Reshaping a minibinder against an Algoriphagus DUF5675 protein

The starting design was a 66-residue minibinder that laid three helices against a DUF5675 domain-containing protein from Algoriphagus. All structures and binding effects here were predicted by computation, not measured in a laboratory.

Target sequence: MRLLLKRRYTPRGTPGRLYLGHRPLCLMREAPKACFGREHSCLEEGVYELSPEYTEESGWMIRVGKQGWIKSLGPDQLPTSGIMAPVTCYRAEGRPLFTRLAFQRLFDELGCCWERGEVVELQVVSLGVPYLRESCRIPSYS

Starting binder sequence: GIPVDPEEIESLYYFREIMEDPEQNKKFSEFFGEEGPKELLKIIYEYFLKNYDKEQVKEVFEEIFN

The binder's first and third helices gathered around target Phe98, with the third also covering target Leu101. The second helix rested against the target's strands, and acidic binder side chains paired with target Arg91, Arg95 and Arg100. Each mutant carried replacements in the binder and was built on the running best, initially this design.

1. We began with S11T+Y14W+L40S+I43Y. On the target, Ser11 had touched Phe98; Tyr14, Arg91, Arg95 and Leu97; Leu40, Thr88; and Ile43, Leu101 and Arg105. According to the structural model, the replacements greatly decreased binding. The mutant could not be placed reliably, so no particular contact could be blamed.

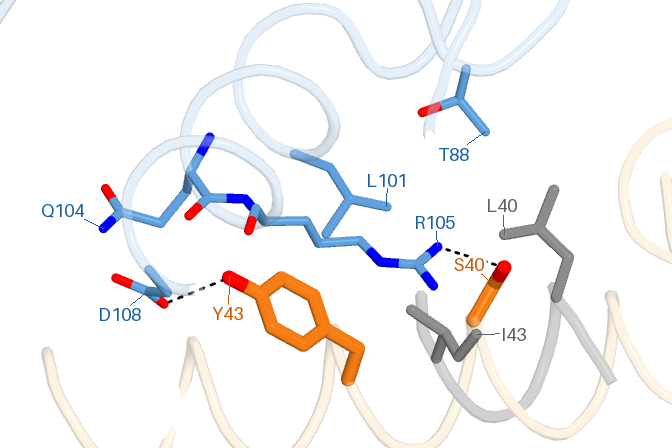
I43Y and L40S near target Thr88, Leu101 and Arg105, with old side chains gray, new ones orange and target residues blue. Each close-up shows one of several predicted models, with close polar atoms joined by dashes; the text follows the consensus of the predictions, so the two can differ.

2. Next came Y14W+I44M+N51L. Tyr14 had hydrogen-bonded to target Arg91, Ile44 had rested on target Phe98 and Leu101, and Asn51 had grazed target Gln104. Predicted target engagement was sharply reduced relative to the running best. Met44 kept the same partners and Leu51 brushed target Arg100, but Trp14 lost the hydrogen bond, and binder Asp5 and Phe15 also lost contacts. The new shapes may have disturbed the wider fit.

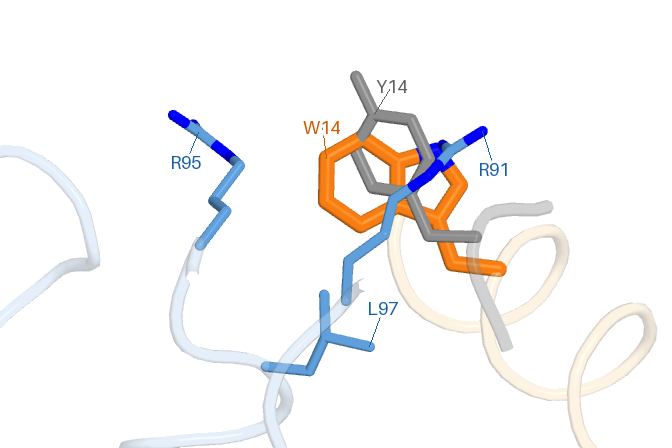
Y14W beside target Arg91, Arg95 and Leu97.

3. E8F+F28H+F31D replaced Glu8, salt-bridged to target Arg100; Phe28, against target Cys89; and Phe31, spread over a strand patch of target Arg17, Tyr19, Pro24, Cys26 and Leu27. In this mutant, predicted recognition was far poorer than in the running best. No dependable pose emerged. Putting a charge on that largely nonpolar patch was one plausible cause.

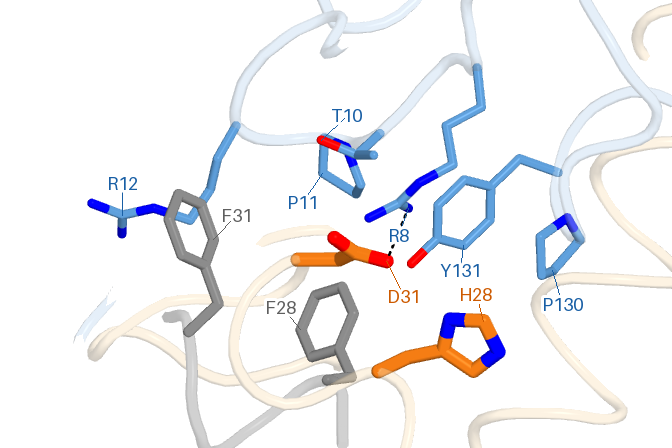
F31D and F28H, with the old binder laid onto the new pose, near target Arg8, Pro11, Arg12 and Tyr131.

4. In Y14N+Q24E+E39R, the old Tyr14 had lain against target Arg91, Arg95 and Leu97, Gln24 had skimmed target Ala92, and Glu39 had lacked a steady partner. The model left binding essentially unaffected, and the starting design stayed. Asn14 preserved the hydrogen bond to target Arg91 and Glu24 added a salt bridge there. Losses elsewhere, including binder Glu7's bridge to target Arg95, perhaps offset the gain.

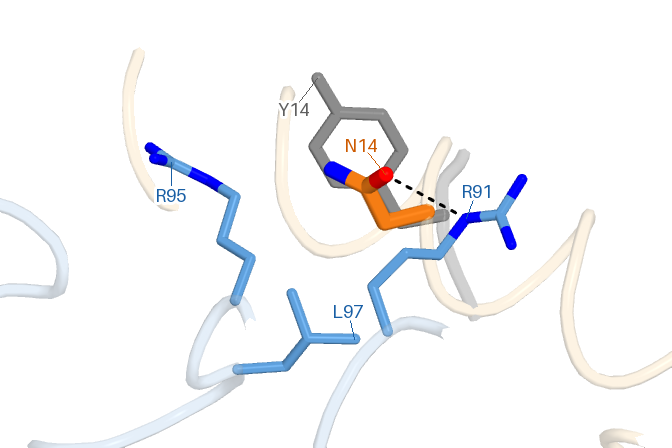
Y14N with target Arg91, Arg95 and Leu97.

5. S11D+Y14N+Q24E repeated two of those replacements and changed Ser11, which had sat against target Phe98. Computed engagement improved, and this mutant became the running best. Asp11 reached target Leu97 and hydrogen-bonded to the backbone of target Phe98, while Glu24 bridged to target Arg91 and bonded to the backbone of target Ala92. Comparison with the previous mutant pointed to Asp11, a good acceptor for a backbone amide, although E39R was also absent.

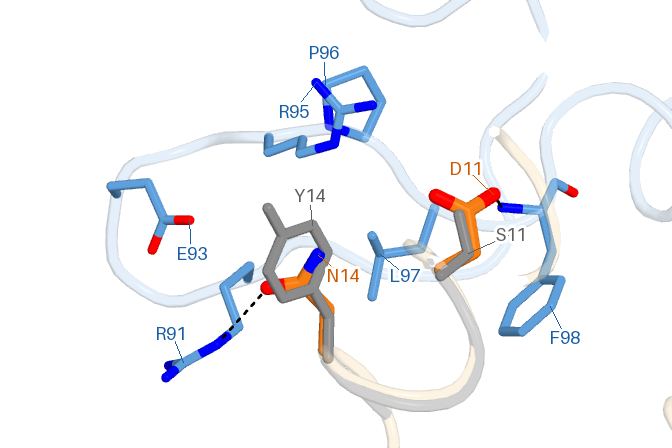
Y14N and S11D among target Arg91, Arg95, Leu97 and Phe98.

6. Then came D5L+E17K+L40V+Y52F. Asp5 and Tyr52 had made polar contacts with target Arg100, Glu17 had leaned on target Arg91, and Leu40 on target Thr88. Predicted recognition improved over the running best, and all four replacements were carried forward. Yet those polar contacts vanished, Val40 scarcely reached target Thr88, and Lys17 put a positive charge beside target Arg91. The contacts did not explain this gain.

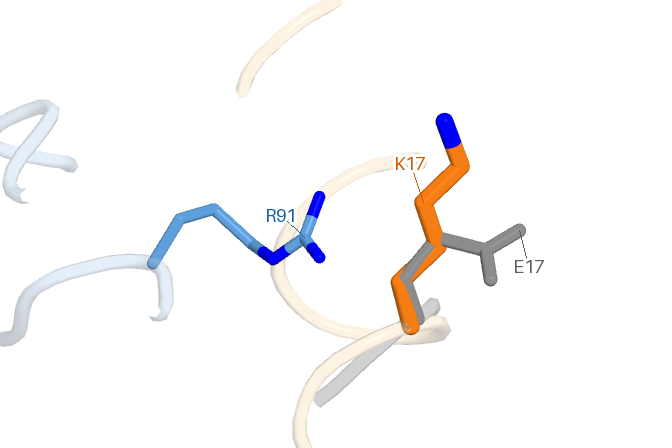
E17K next to target Arg91.

7. E10D+N14E+F31D+Y47K altered Glu10, paired with target Arg95; Asn14, bonded to target Arg91; Phe31, on the strand patch; and Tyr47, against target Arg100, Leu101 and Gln104. According to the model, binding decreased steeply. The binder found no convincing position, possibly because two aromatic packing surfaces had given way to charged groups that prefer water.

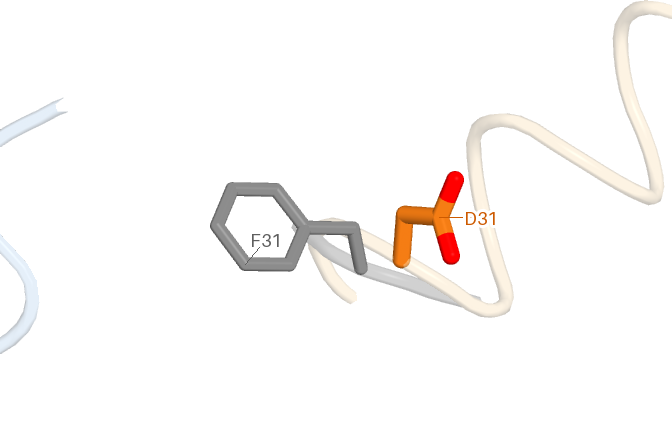
F31D, with the old binder laid onto the new pose.

8. I44R changed only the isoleucine that had nestled against target Phe98 and Leu101. Its predicted effect on engagement was a large reduction. Arg44 still touched both residues, but binder Phe48 lost its contact with target Phe98. This hydrophobic spot probably accommodated a long, charged side chain poorly, since burying a charge means stripping away its water.

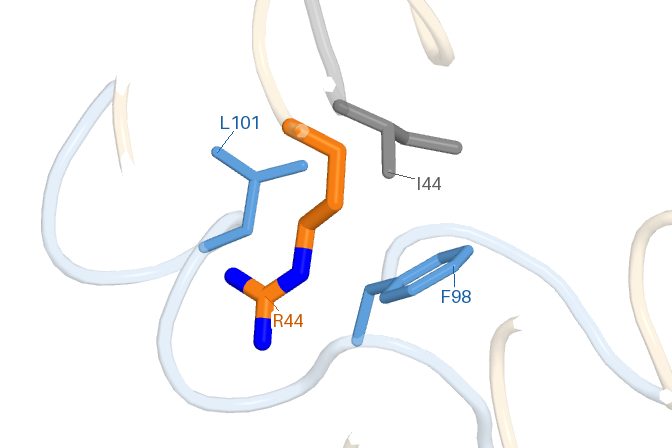
I44R beside target Phe98 and Leu101.

9. E7L+I18F+E24K+I44Y changed that isoleucine again, along with Glu7, on target Pro75 and Arg100; Ile18, on target Arg91; and Glu24, on target Arg91 and Ala92. Modelled recognition was much poorer than in the running best. The pose was too uncertain to read, though repulsion between Lys24 and target Arg91, or crowding by the new rings, could have contributed.

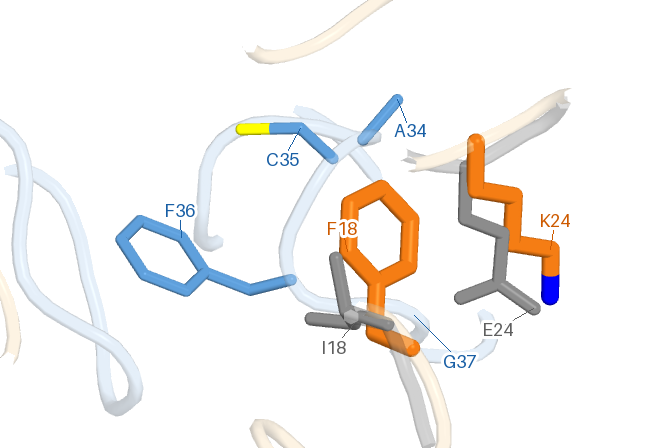
I18F and E24K, with the old binder laid onto the new pose, near target Ala34, Cys35, Phe36 and Gly37.

10. E7L+E24S+I43Q revisited the same two glutamates and replaced Ile43, which had rested on target Arg105. The structural model indicated greatly decreased binding. Leu7 still met target Pro75 and Gln43 hydrogen-bonded to target Arg105, but Ser24 made no lasting contact. Losing the salt bridges to target Arg91 and Arg100 likely outweighed the new bond.

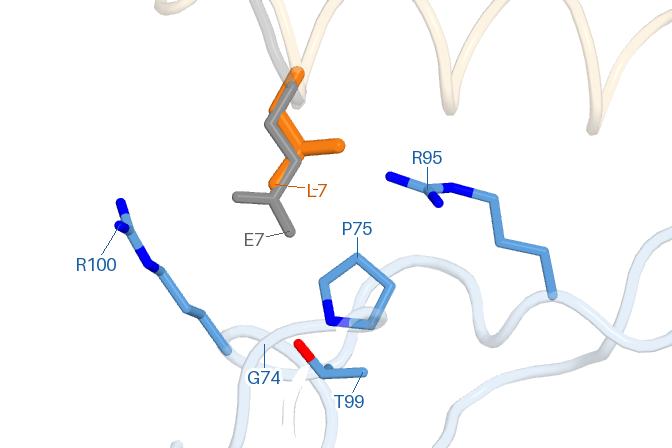
E7L near target Pro75, Arg95 and Arg100.

11. In E8R+F15G+E24I+F28Y, Glu8 and Glu24 had paired with target Arg100 and Arg91, respectively. Both phenylalanines had touched target Cys89, and Phe15 also target Phe98. Predicted engagement fell far below the running best. There was no trustworthy pose to inspect, but removing acids opposite arginines and putting flexible glycine into a helix were both reasonable suspects.

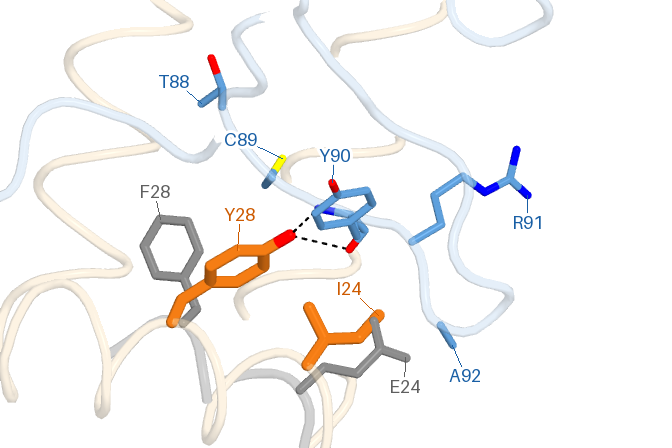
E24I and F28Y alongside target Cys89, Arg91 and Ala92.

12. E7Y+I18W+E24W+F31V put large rings where Glu7 had met target Pro75 and Arg100 and where Ile18 and Glu24 had met target Arg91, and shrank Phe31 on the strand patch. Computed recognition was far poorer. The binder shifted, none of the new rings held a steady contact, and Val31 merely brushed target Ile138. The original arrangement apparently no longer fitted.

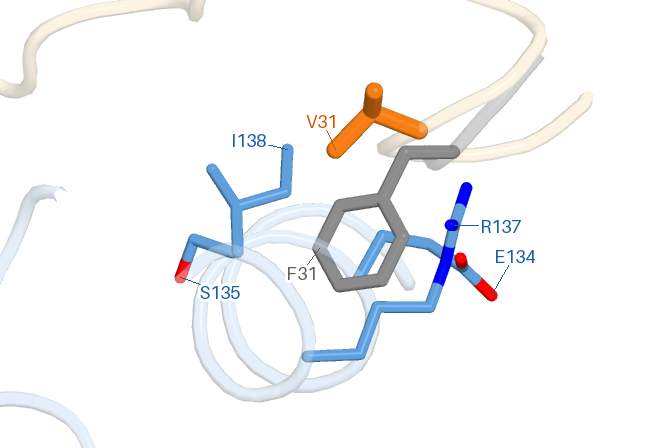
F31V, with the old binder laid onto the new pose, near target Glu134, Arg137 and Ile138.

13. F32W enlarged a residue that had lightly touched target Pro24, Leu25 and Thr88. According to the model, it increased binding, and the mutant became the running best. Trp32 settled against those residues and target Cys26, and hydrogen-bonded to the backbone of target Thr88. The larger indole presumably filled spare room while supplying a donor that phenylalanine lacks.

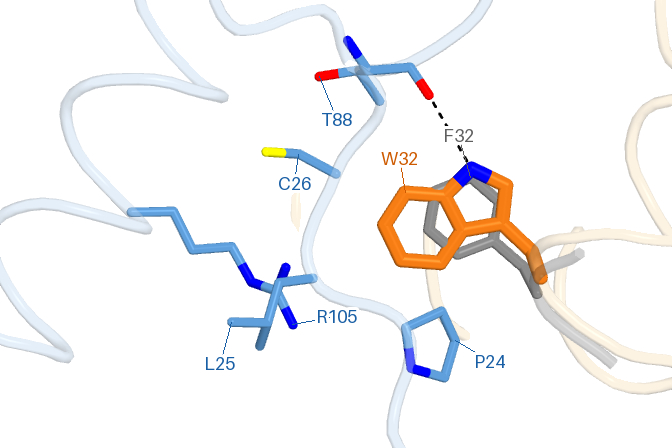
F32W among target Pro24, Leu25, Cys26 and Thr88.

14. E10V+L12S+E24G+F31S replaced the glutamates paired with target Arg95 and Arg91, Leu12 on target Phe98, and Phe31 on the strand patch. Expected engagement was severely reduced. Val10 and Gly24 had no stable partners, and both serines made only glancing contact. The combined loss of charge pairing and nonpolar surface was the likely reason.

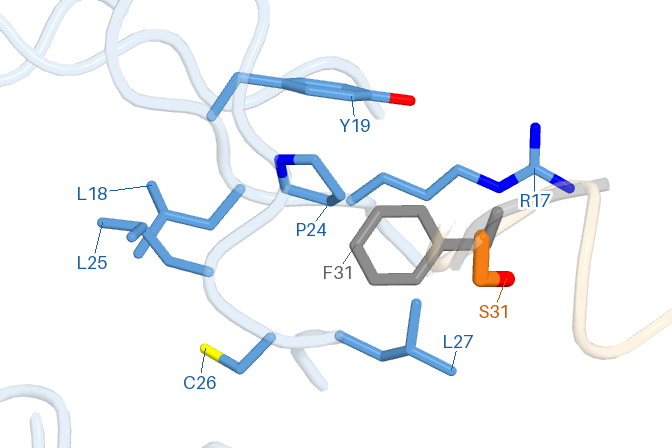
F31S with target Arg17, Tyr19, Pro24 and Leu27.

15. In E24A+F31L+K50A, Glu24 had held target Arg91 and Ala92, Phe31 had covered the strand patch, and Lys50 had paired with target Asp108. Predicted recognition was much poorer than in the running best. The alanines lost those contacts, and Leu31 retained only target Arg17 and Leu27. Leucine may have been too small a substitute for the ring, though the missing salt bridges could also account for the result.

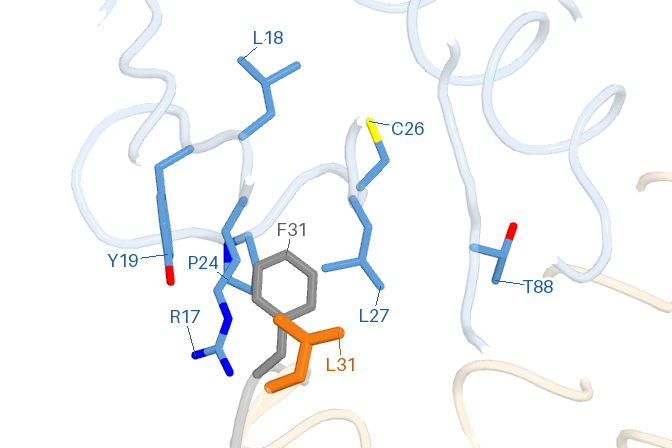
F31L beside target Arg17, Tyr19, Cys26 and Leu27.

16. L12I+F15Y+Y47L changed two residues lying on target Phe98, plus Tyr47 on target Arg100 and Leu101. The model showed decreased binding. Ile12 and Tyr15 both kept target Phe98, but Leu47 traded target Arg100 for Gln104, and binder Ile44 lost target Leu101. Other contacts appeared, so the cause was unclear; a less snug fit along the third helix was one possibility.

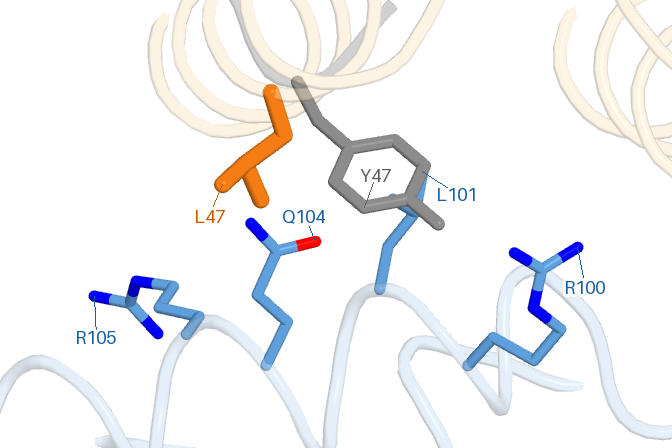
Y47L near target Arg100, Leu101 and Gln104.

17. D11E+N14Y+F31E replaced Asp11, bonded to the backbone of target Phe98; Asn14, bonded to target Arg91; and Phe31 on the strand patch. Computed engagement was greatly reduced. Glu11 preserved its contacts, Tyr14 bonded instead to the backbone of target Ala92, and Glu31 formed a salt bridge with target Arg17 while leaving the remaining patch. That bridge probably could not repay the lost packing.

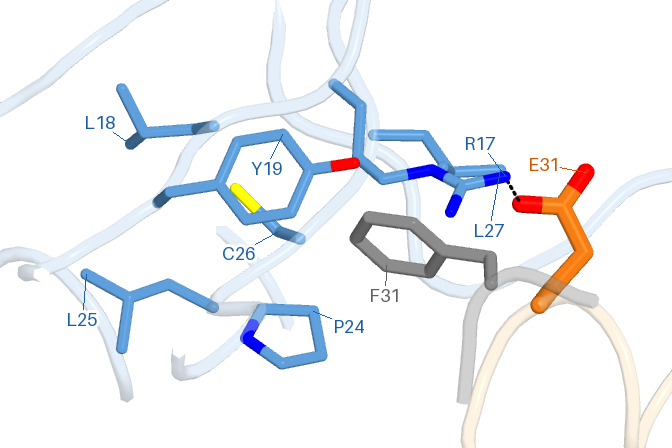
F31E with target Arg17, Tyr19, Pro24 and Leu27.

18. I18S shortened a side chain that had leaned on target Arg91. Predicted recognition was about equal to that of the running best, which was retained. Ser18 only skimmed target Tyr90 and Arg91, while binder Glu7, Phe15 and Glu24 gained contacts. The isoleucine's contribution seemed either small or readily compensated.

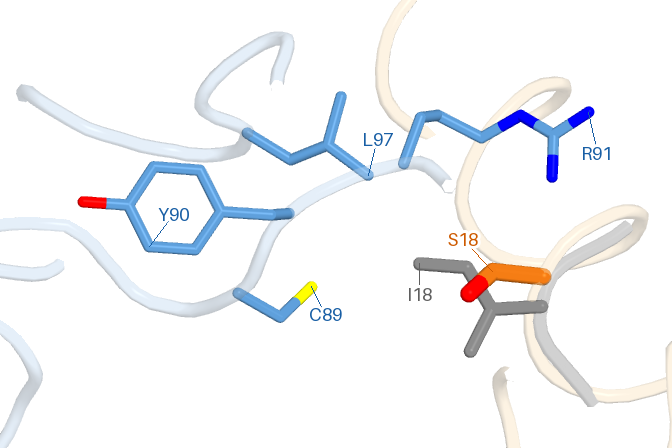
I18S alongside target Tyr90, Arg91 and Leu97.

19. N14Y restored the original tyrosine where Asn14 had hydrogen-bonded to target Arg91 and touched target Leu97. According to the structural model, binding decreased. Tyr14 still touched both but bonded to the backbone of target Ala92, and binder Glu10 lost its bridge to target Arg95. In this background, compact asparagine appeared to suit the surrounding arginines better.

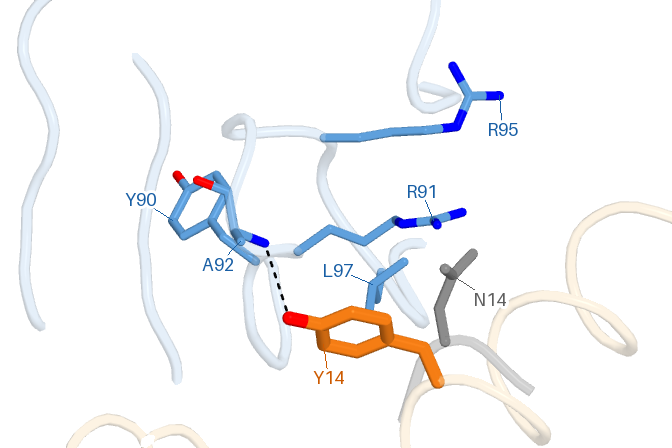
N14Y among target Arg91, Ala92, Arg95 and Leu97.

The best design overall was mutant 13, carrying D5L+S11D+Y14N+E17K+Q24E+F32W+L40V+Y52F. Its predicted binding was far better than the starting design's, and its interface was modelled with confidence.

Final binder sequence: GIPVLPEEIEDLYNFRKIMEDPEENKKFSEFWGEEGPKEVLKIIYEYFLKNFDKEQVKEVFEEIFN

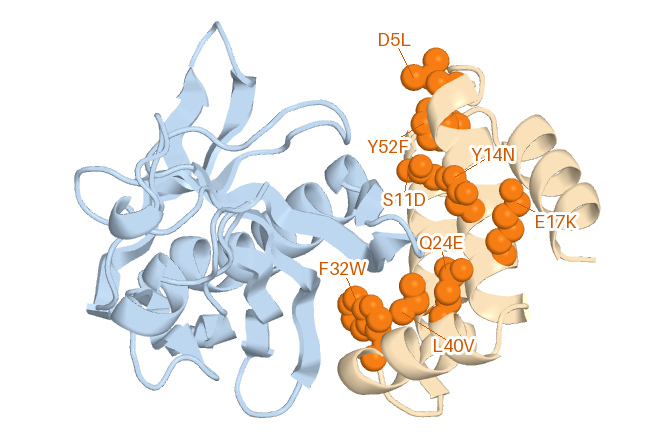
The final complex, with the target pale blue, the binder pale orange and side chains that differ from the start as orange spheres.

So what did this target want? The predictions favored a hydrophobic center, with binder Leu12, Phe15, Ile43, Ile44, Tyr47 and Phe48 around target Phe98 and Leu101. On the target's strands they favored broad aromatic rings, binder Phe31 and Trp32. The tryptophan's benefit was shown in isolation, whereas Phe31 was only ever replaced alongside other residues, always with a large predicted loss.

Around that center, the predictions favored well-placed polar groups: Asp11 at the backbone of target Phe98, Asn14 at target Arg91, and Glu24 at target Arg91 and Ala92, although only Asn14 was tested alone. Binder Glu10 and Lys50 added salt bridges to target Arg95 and Asp108, and binder position 18 tolerated serine. The predictions argued directly against arginine at binder position 44 and a return to tyrosine at 14. On the evidence of combined replacements, they also disfavored a small or charged residue at 31 and giving up the acid at 24.